The target was the small ribosomal subunit protein uS9 from Candidatus Paceibacterota, or possibly one domain of it. The site was a largely helical surface with adjoining loop residues, and the binder was a 116-residue nanobody. All structures and binding effects were computed, not measured, and may be mistaken.

Target sequence: MPTGVYSEGVGRRKVATARVRLFSAAGDFVVNGVLAKDYFHSIPHAVKLFSHPLEVTGSKETVAVSARVSGSGIQSQLDAVIHGLSRALNKQNVEFHALLKQAGLLTRDDRMKETRKIGMGGKARRSRQSPRR

Starting nanobody: QVQLQESGGGLVQAGGSLRLSCVASGRPFSRDQRVWFRQAPGKERKFVAAILGSTTTYAESVKGRFTISRDNAKNTVHLQMNSLKPEDTAVYYCHSFNRREMESYWGKGTQVTVSS

This is the structural model for those sequences.
Amino acid sequence: MPTGVYSEGVGRRKVATARVRLFSAAGDFVVNGVLAKDYFHSIPHAVKLFSHPLEVTGSKETVAVSARVSGSGIQSQLDAVIHGLSRALNKQNVEFHALLKQAGLLTRDDRMKETRKIGMGGKARRSRQSPRR
Amino acid sequence: QVQLQESGGGLVQAGGSLRLSCVASGRPFSRDQRVWFRQAPGKERKFVAAILGSTTTYAESVKGRFTISRDNAKNTVHLQMNSLKPEDTAVYYCHSFNRREMESYWGKGTQVTVSS
Repeated sequence: MPTGVYSEGVGRRKVATARVRLFSAAGDFVVNGVLAKDYFHSIPHAVKLFSHPLEVTGSKETVAVSARVSGSGIQSQLDAVIHGLSRALNKQNVEFHALLKQAGLLTRDDRMKETRKIGMGGKARRSRQSPRR
Repeated sequence: QVQLQESGGGLVQAGGSLRLSCVASGRPFSRDQRVWFRQAPGKERKFVAAILGSTTTYAESVKGRFTISRDNAKNTVHLQMNSLKPEDTAVYYCHSFNRREMESYWGKGTQVTVSS
């Protein structure tokens, strides 16, 4: 875990809450003490999803992220992390506000609208289903 | 094989102008967010200007002096830099991000030096 000066953002989705700390030194993306990719391993394309705010702001190679999440299910926790990270980036550099707003990352209702289809794997996901059986 | 290539940098006297270009190749970039960043020696990389669709955004330090624009037919984004100051001296980087593909790319940078 990196130490030193950080910017903090809190994200929420349903009852999930994420406290996200953003450090101005390259490093890992950690959630609840483990790599984010391992914490969210069950979510398709999770690495792209939680990296989204870093990609939008061009920060992926210059920061480290530490998040503490609780509440709700794993999907809501991921959304809370994305929201909290976007708010932390906005605090770290107020000029990122416009980038994050244009990307829809500062509102919970619209922030994943265009990327949802990519994260769901496209057409193949609709080959059938039916409800639980 | 996506590549971004900046051009148009150089040495210019204070008060002068430069026009930077960033040509992207490998796929269409019309839906990408296109961004200019700059990095002065010994300092962190800072946001300069962005364009997504027809919406533009500028860092406060360059508002009124710099204009971002794009030519989608050529996959090119431009940064017109007027009234240059020594404080604008930096390597200028082109960055592109596609929200649908969730991919981003960086150019290698072009040096801008503004002498007093």

Numbering runs sequentially along each chain and follows no antibody scheme. Initially, the nanobody's CDR3 lay against target K48, L49, H52, E55 and V56, and its CDR2 against target A98 and Q102, while its framework covered target T57, G58, E95 and L99. Each step mutated the baseline, the best design up to that point, and was compared with it. Mutations always refer to the nanobody.

## Step 1: A50M+S104N

A50 in CDR2 grazed target L99, and S104 in CDR3 hydrogen-bonded to target E55. The pair was predicted to diminish binding sharply and was discarded. No reliable pose emerged. Methionine may have crowded the interface, or asparagine may have misplaced the hydrogen bond.

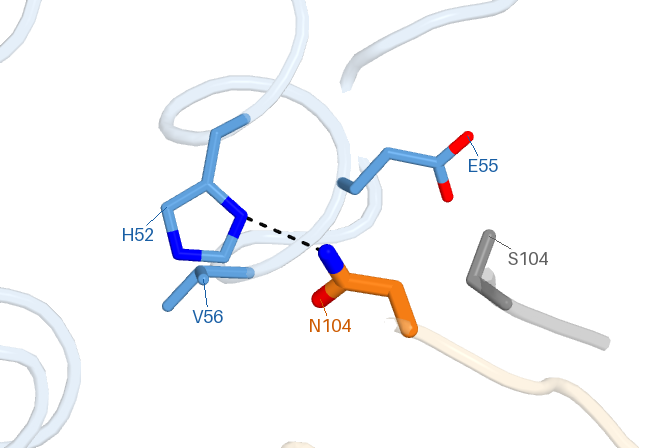
S104N near target H52, E55 and V56, with the old side chain gray, the new one orange and target residues blue. Only one of the repeated predictions is pictured each time, with dashes for its possible hydrogen bonds; only those that persist from model to model count as bonds in the text.

## Step 2: A59Y+M102D

A59 in CDR2 lay at the edge of target E95, while M102 in CDR3 packed against target K48, L49, H52, T115 and I118. This variant was far inferior by the score and could not be placed with confidence. Aspartate plausibly suited methionine's greasy contacts poorly, although the tyrosine may also have contributed.

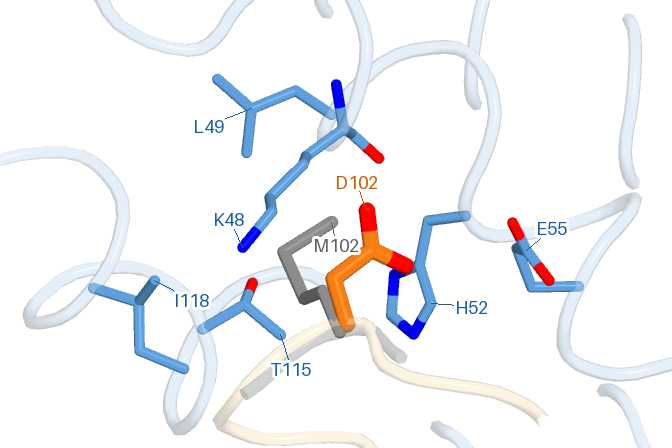
M102D on the earlier pose, with target K48, L49, H52 and I118.

## Step 3: R100Y

R100 in CDR3 only brushed target I118. Tyrosine here was predicted to diminish binding greatly, and no dependable pose remained. So slight a contact does not explain the loss; arginine may have mattered for the loop's shape or charge.

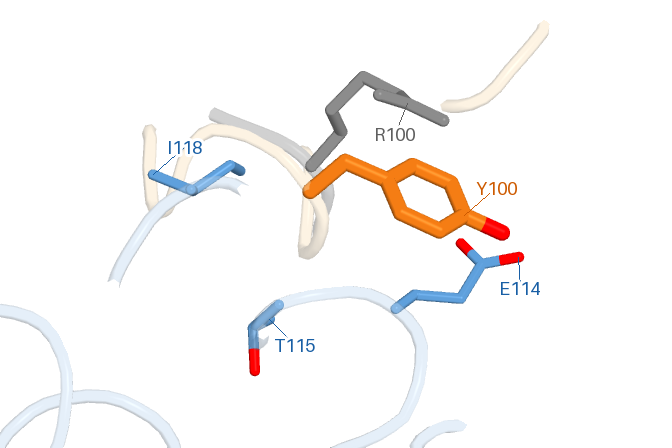
R100Y on the earlier pose, with target E114, T115 and I118.

## Step 4: L52E+R100T

L52 in CDR2 rested against target Q102, and R100 skimmed target I118. By the score, the double mutant was much inferior. Its placement was uncertain. A second setback on replacing R100 suggested a role for arginine, but the new charge at position 52 could also have been responsible.

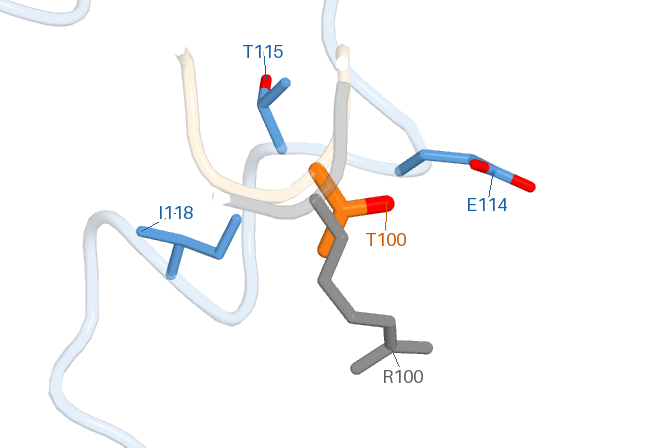
R100T on the earlier pose, beside target E114, T115 and I118.

## Step 5: A59H+E103D

Both original contacts were marginal: A59 with target E95, and E103 in CDR3 with target K48. Predicted binding was strongly diminished, and the model settled on no clear pose. The original contacts offer little explanation.

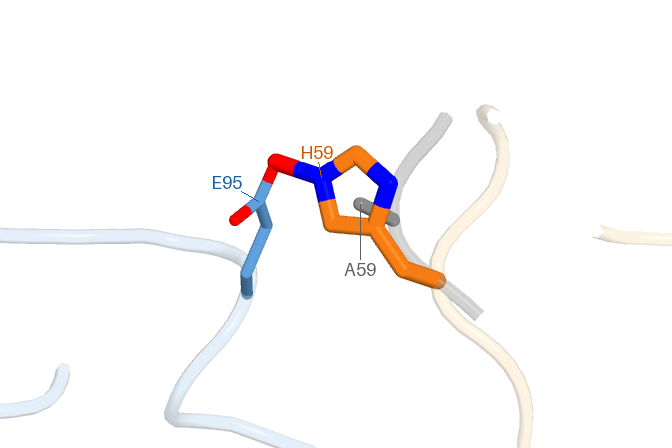
A59H beside target E95.

## Step 6: R99N+S104D

R99 in CDR3 lightly touched target Q102, A103, E114 and T115, and S104 hydrogen-bonded to target E55. The combination proved far inferior by the score, with no trustworthy pose. Aspartate may have been repelled by target E55, though the loss of arginine could not be assessed separately.

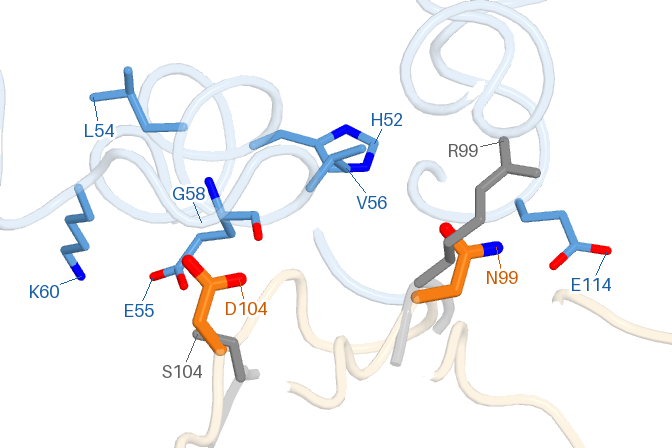
R99N+S104D on the earlier pose, with target residues including H52, E55, V56 and E114.

## Step 7: A59R+F97L

A59 grazed target E95, whereas F97 in CDR3 packed against target H52, E55 and V56. These mutations were predicted to diminish binding markedly. No pose was well supported. Leucine may have covered this patch less well than a flat ring, and any attraction between arginine and target E95 did not rescue the pair.

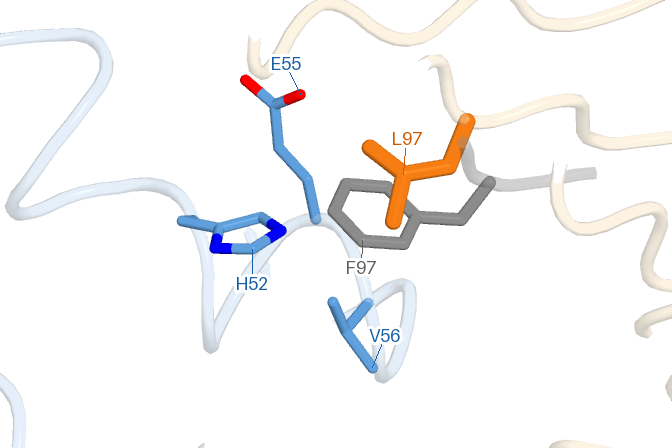
F97L with target H52, E55 and V56.

## Step 8: A59D+S104N

A59 sat just within reach of target E95, and S104 held its hydrogen bond to target E55. The result was much inferior by the score and lacked a reliable pose. Aspartate may have repelled target E95, but S104N had also featured in step 1, so either could have been responsible.

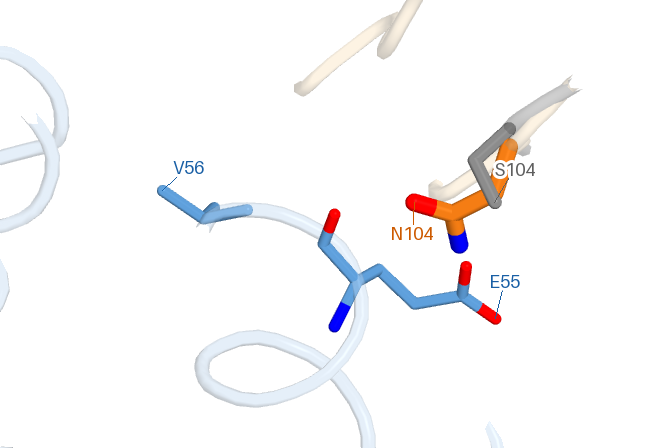
S104N on the earlier pose, with target E55 and V56.

## Step 9: F97T+S104M

F97 covered target H52, E55 and V56, with S104 hydrogen-bonded to the same glutamate. Replacing both was predicted to diminish binding severely, and the complex could not be modelled confidently. Threonine lacks the ring and methionine the hydroxyl, so two neighbouring interactions probably went together.

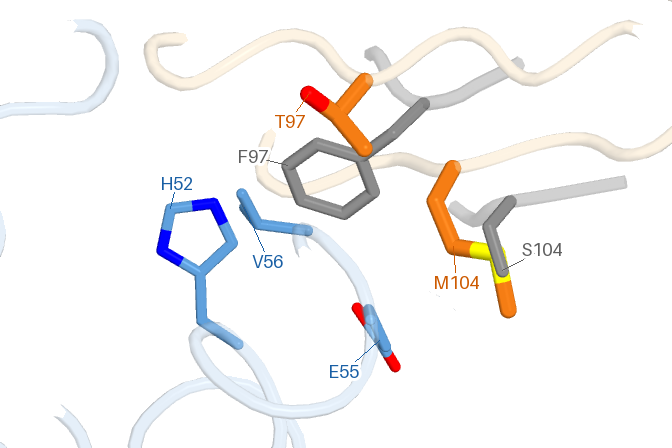
F97T+S104M with target H52, E55 and V56.

## Step 10: L52H

Nanobody L52 packed against target Q102. Histidine was predicted to boost binding, and this variant became the baseline. Nanobody H52 kept the packing and added hydrogen bonds to target Q102, including one involving backbone. A polar ring probably suited glutamine better because it could both pack and hydrogen-bond.

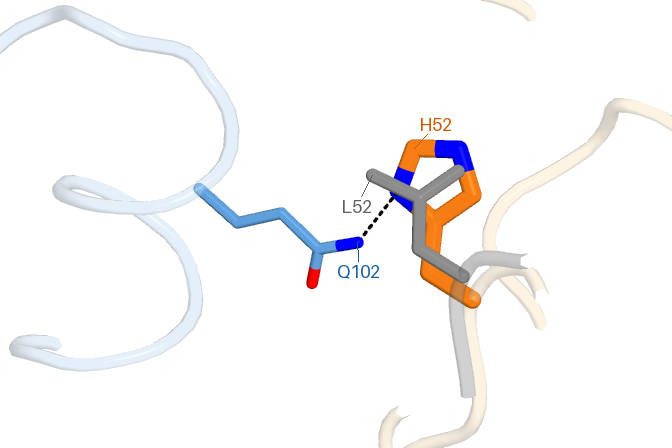
L52H beside target Q102.

## Step 11: Q33F

Q33 in CDR1 hydrogen-bonded to the backbone of target V56. The mutant was far inferior by the score. F33 packed on target Q102 and A103 instead. Nanobody F37 and F97 gained contact with target L99, and nanobody T57 hydrogen-bonded to target Q102. However, nanobody H52 lost its backbone hydrogen bond, H95 left target G58, and F97 left target E55. The added packing apparently could not replace a polar anchor.

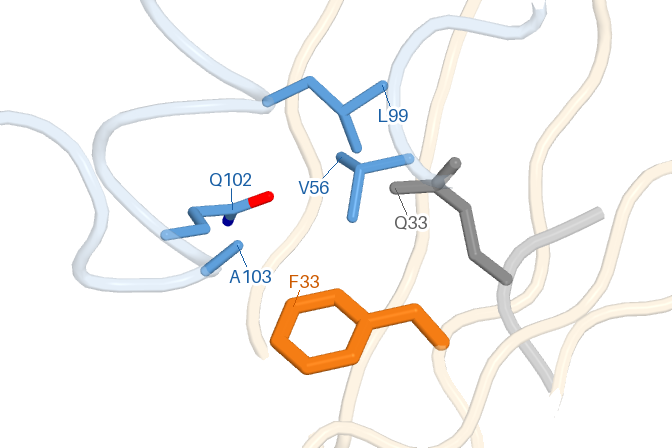
Q33F with target V56, L99, Q102 and A103.

## Step 12: H52L+R99L

Nanobody H52 packed against and hydrogen-bonded to target Q102, while R99 brushed target Q102 and A103. This pair was predicted to diminish binding heavily. No credible pose remained. Reverting to leucine removed a polar partner for target Q102, but the starting design had held a pose with L52, so losing R99 probably mattered too.

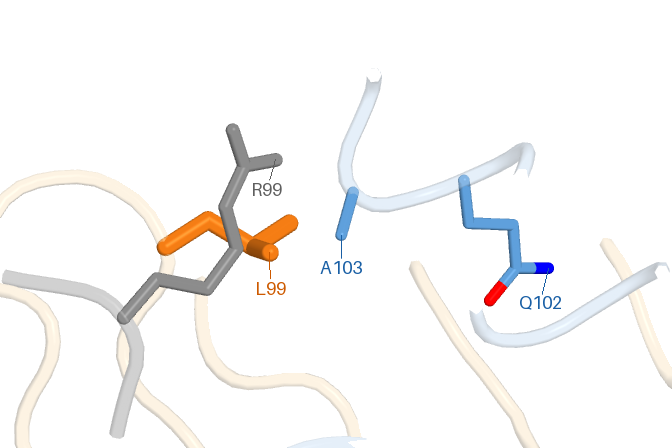
R99L with target Q102 and A103.

## Step 13: F97Y

F97 lay against target H52, E55 and V56. The tyrosine variant was superior by the score and became the baseline, retaining L52H. Y97 preserved that packing and added a hydrogen bond to target H52. The likely advantage was a hydroxyl gained without changing the ring's size.

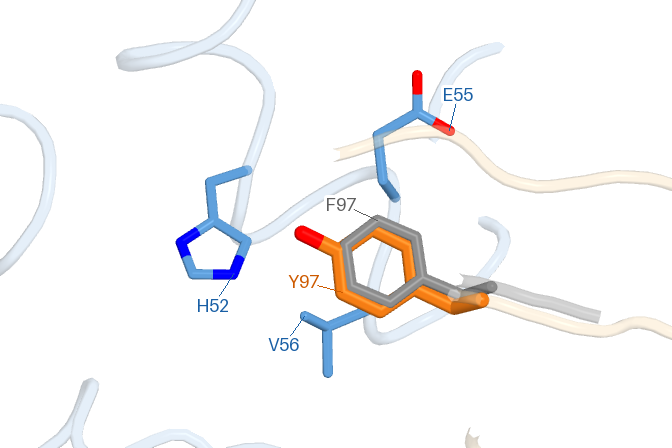
F97Y with target H52, E55 and V56.

## Step 14: M102K

In this baseline, M102 packed against target K48 and L49. Lysine was predicted to diminish binding substantially. K102 kept those contacts and also reached target H52, so lost packing was not the explanation. A positive charge beside target K48, on a partly nonpolar surface, was probably unfavorable.

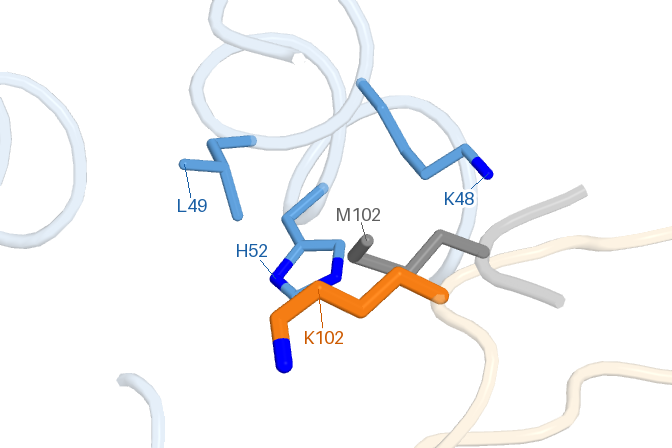
M102K with target K48, L49 and H52.

## Step 15: H95T

H95 in CDR3 packed against target G58. By the score, threonine was far inferior. T95 made no stable target contact, and the pose shifted. Nanobody V35, F37 and Y97 gained packing on target L99, T57 and A103, respectively, but Q33 and nanobody H52 lost their backbone-involving hydrogen bonds, and Y97 left target E55. Histidine's bulk may have helped keep the partners aligned.

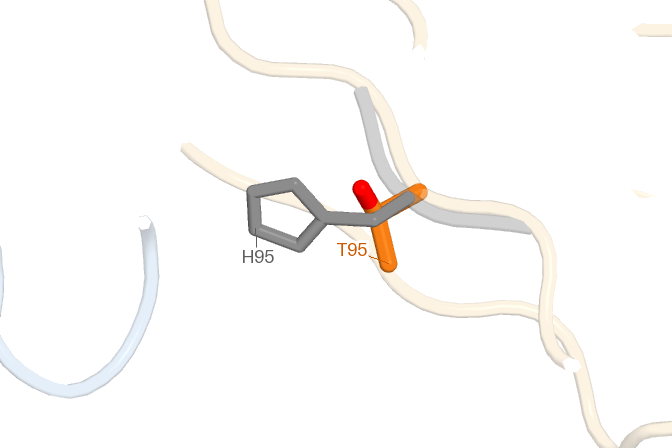
H95T with the old binder laid onto the new pose and no target residue near enough to draw.

## Step 16: Y58D+Y97W

Y58 in CDR2 grazed target E95, and Y97 hydrogen-bonded to target H52 while packing on target H52, E55 and V56. The pair was predicted to diminish binding greatly. D58 had no lasting contact, and W97 packed on target H52, V56 and A103 without tyrosine's hydrogen bond. Nanobody H95 gained a hydrogen bond to the backbone of target E55, but nanobody H52 lost its backbone hydrogen bond to target Q102. Tryptophan may have been too large, although the aspartate's effect was not isolated.

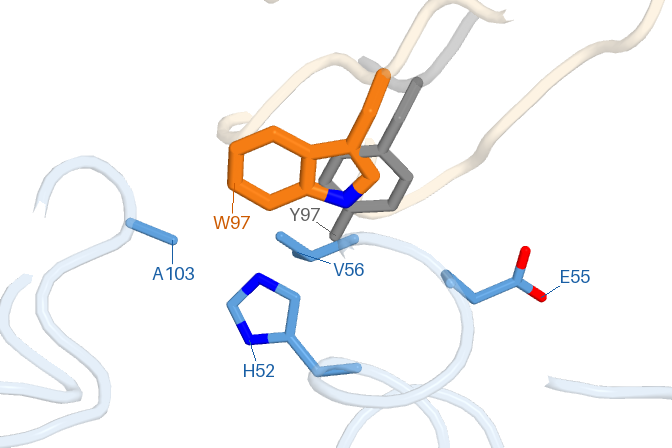
Y97W with target H52, E55, V56 and A103.

## Step 17: R31Q+M102L

R31 in CDR1 had no persistent target contact, and M102 packed on target K48 and L49. Together the mutations were predicted to boost binding, and both were kept. Q31 also stayed clear of the target, while L102 packed on target K48 and H52. Nanobody F37 gained packing on target G58, and nanobody H52 and T55 gained a hydrogen bond and packing, respectively, with target Q102. Q33, F47 and H95 lost packing on target L99, E95 and G58, respectively. Uncharged leucine plausibly suited this patch, but an indirect benefit from Q31 could not be excluded.

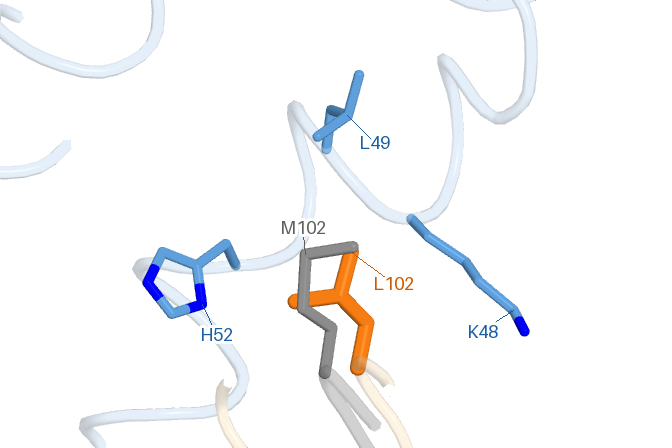
M102L with target K48, L49 and H52.

## Final design and site preferences

The best design carried R31Q+L52H+F97Y+M102L. It was far superior to the start by the score, and its interface was predicted with confidence.

Final nanobody: QVQLQESGGGLVQAGGSLRLSCVASGRPFSQDQRVWFRQAPGKERKFVAAIHGSTTTYAESVKGRFTISRDNAKNTVHLQMNSLKPEDTAVYYCHSYNRRELESYWGKGTQVTVSS

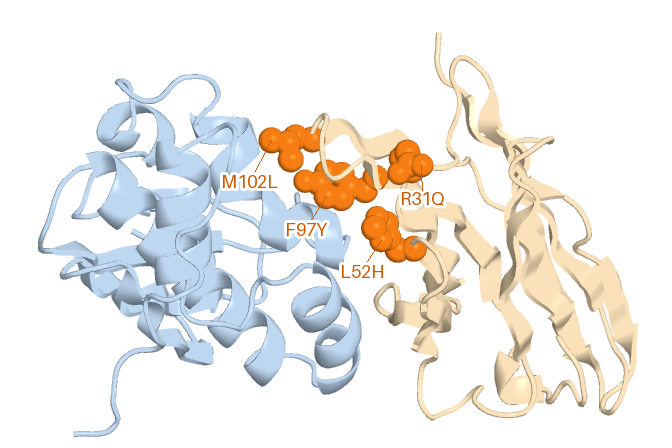
The final complex, with the target pale blue, the nanobody pale orange and side chains differing from the start as orange spheres.

The predictions favored rings that both packed and hydrogen-bonded: histidine at nanobody position 52 against target Q102, and tyrosine at 97 against target H52, E55 and V56. Position 102 appeared to need an uncharged, hydrophobic side chain beside target K48. The final model also used Q33 to hydrogen-bond to the backbone of target V56, S104 to hydrogen-bond to target E55, and R99 to pack on target H52 and A103 and hydrogen-bond to target Q102. Framework F37, F47 and W106 supplied packing over target T57, G58 and L99.

Single mutations argued against phenylalanine at 33, threonine at 95, tyrosine at 100 and lysine at 102, and showed that even lightly contacting residues could matter to predicted binding. Replacing A59, R99 or S104, or putting a smaller or larger side chain than phenylalanine or tyrosine at 97, was also disfavored, though only in combination with other mutations.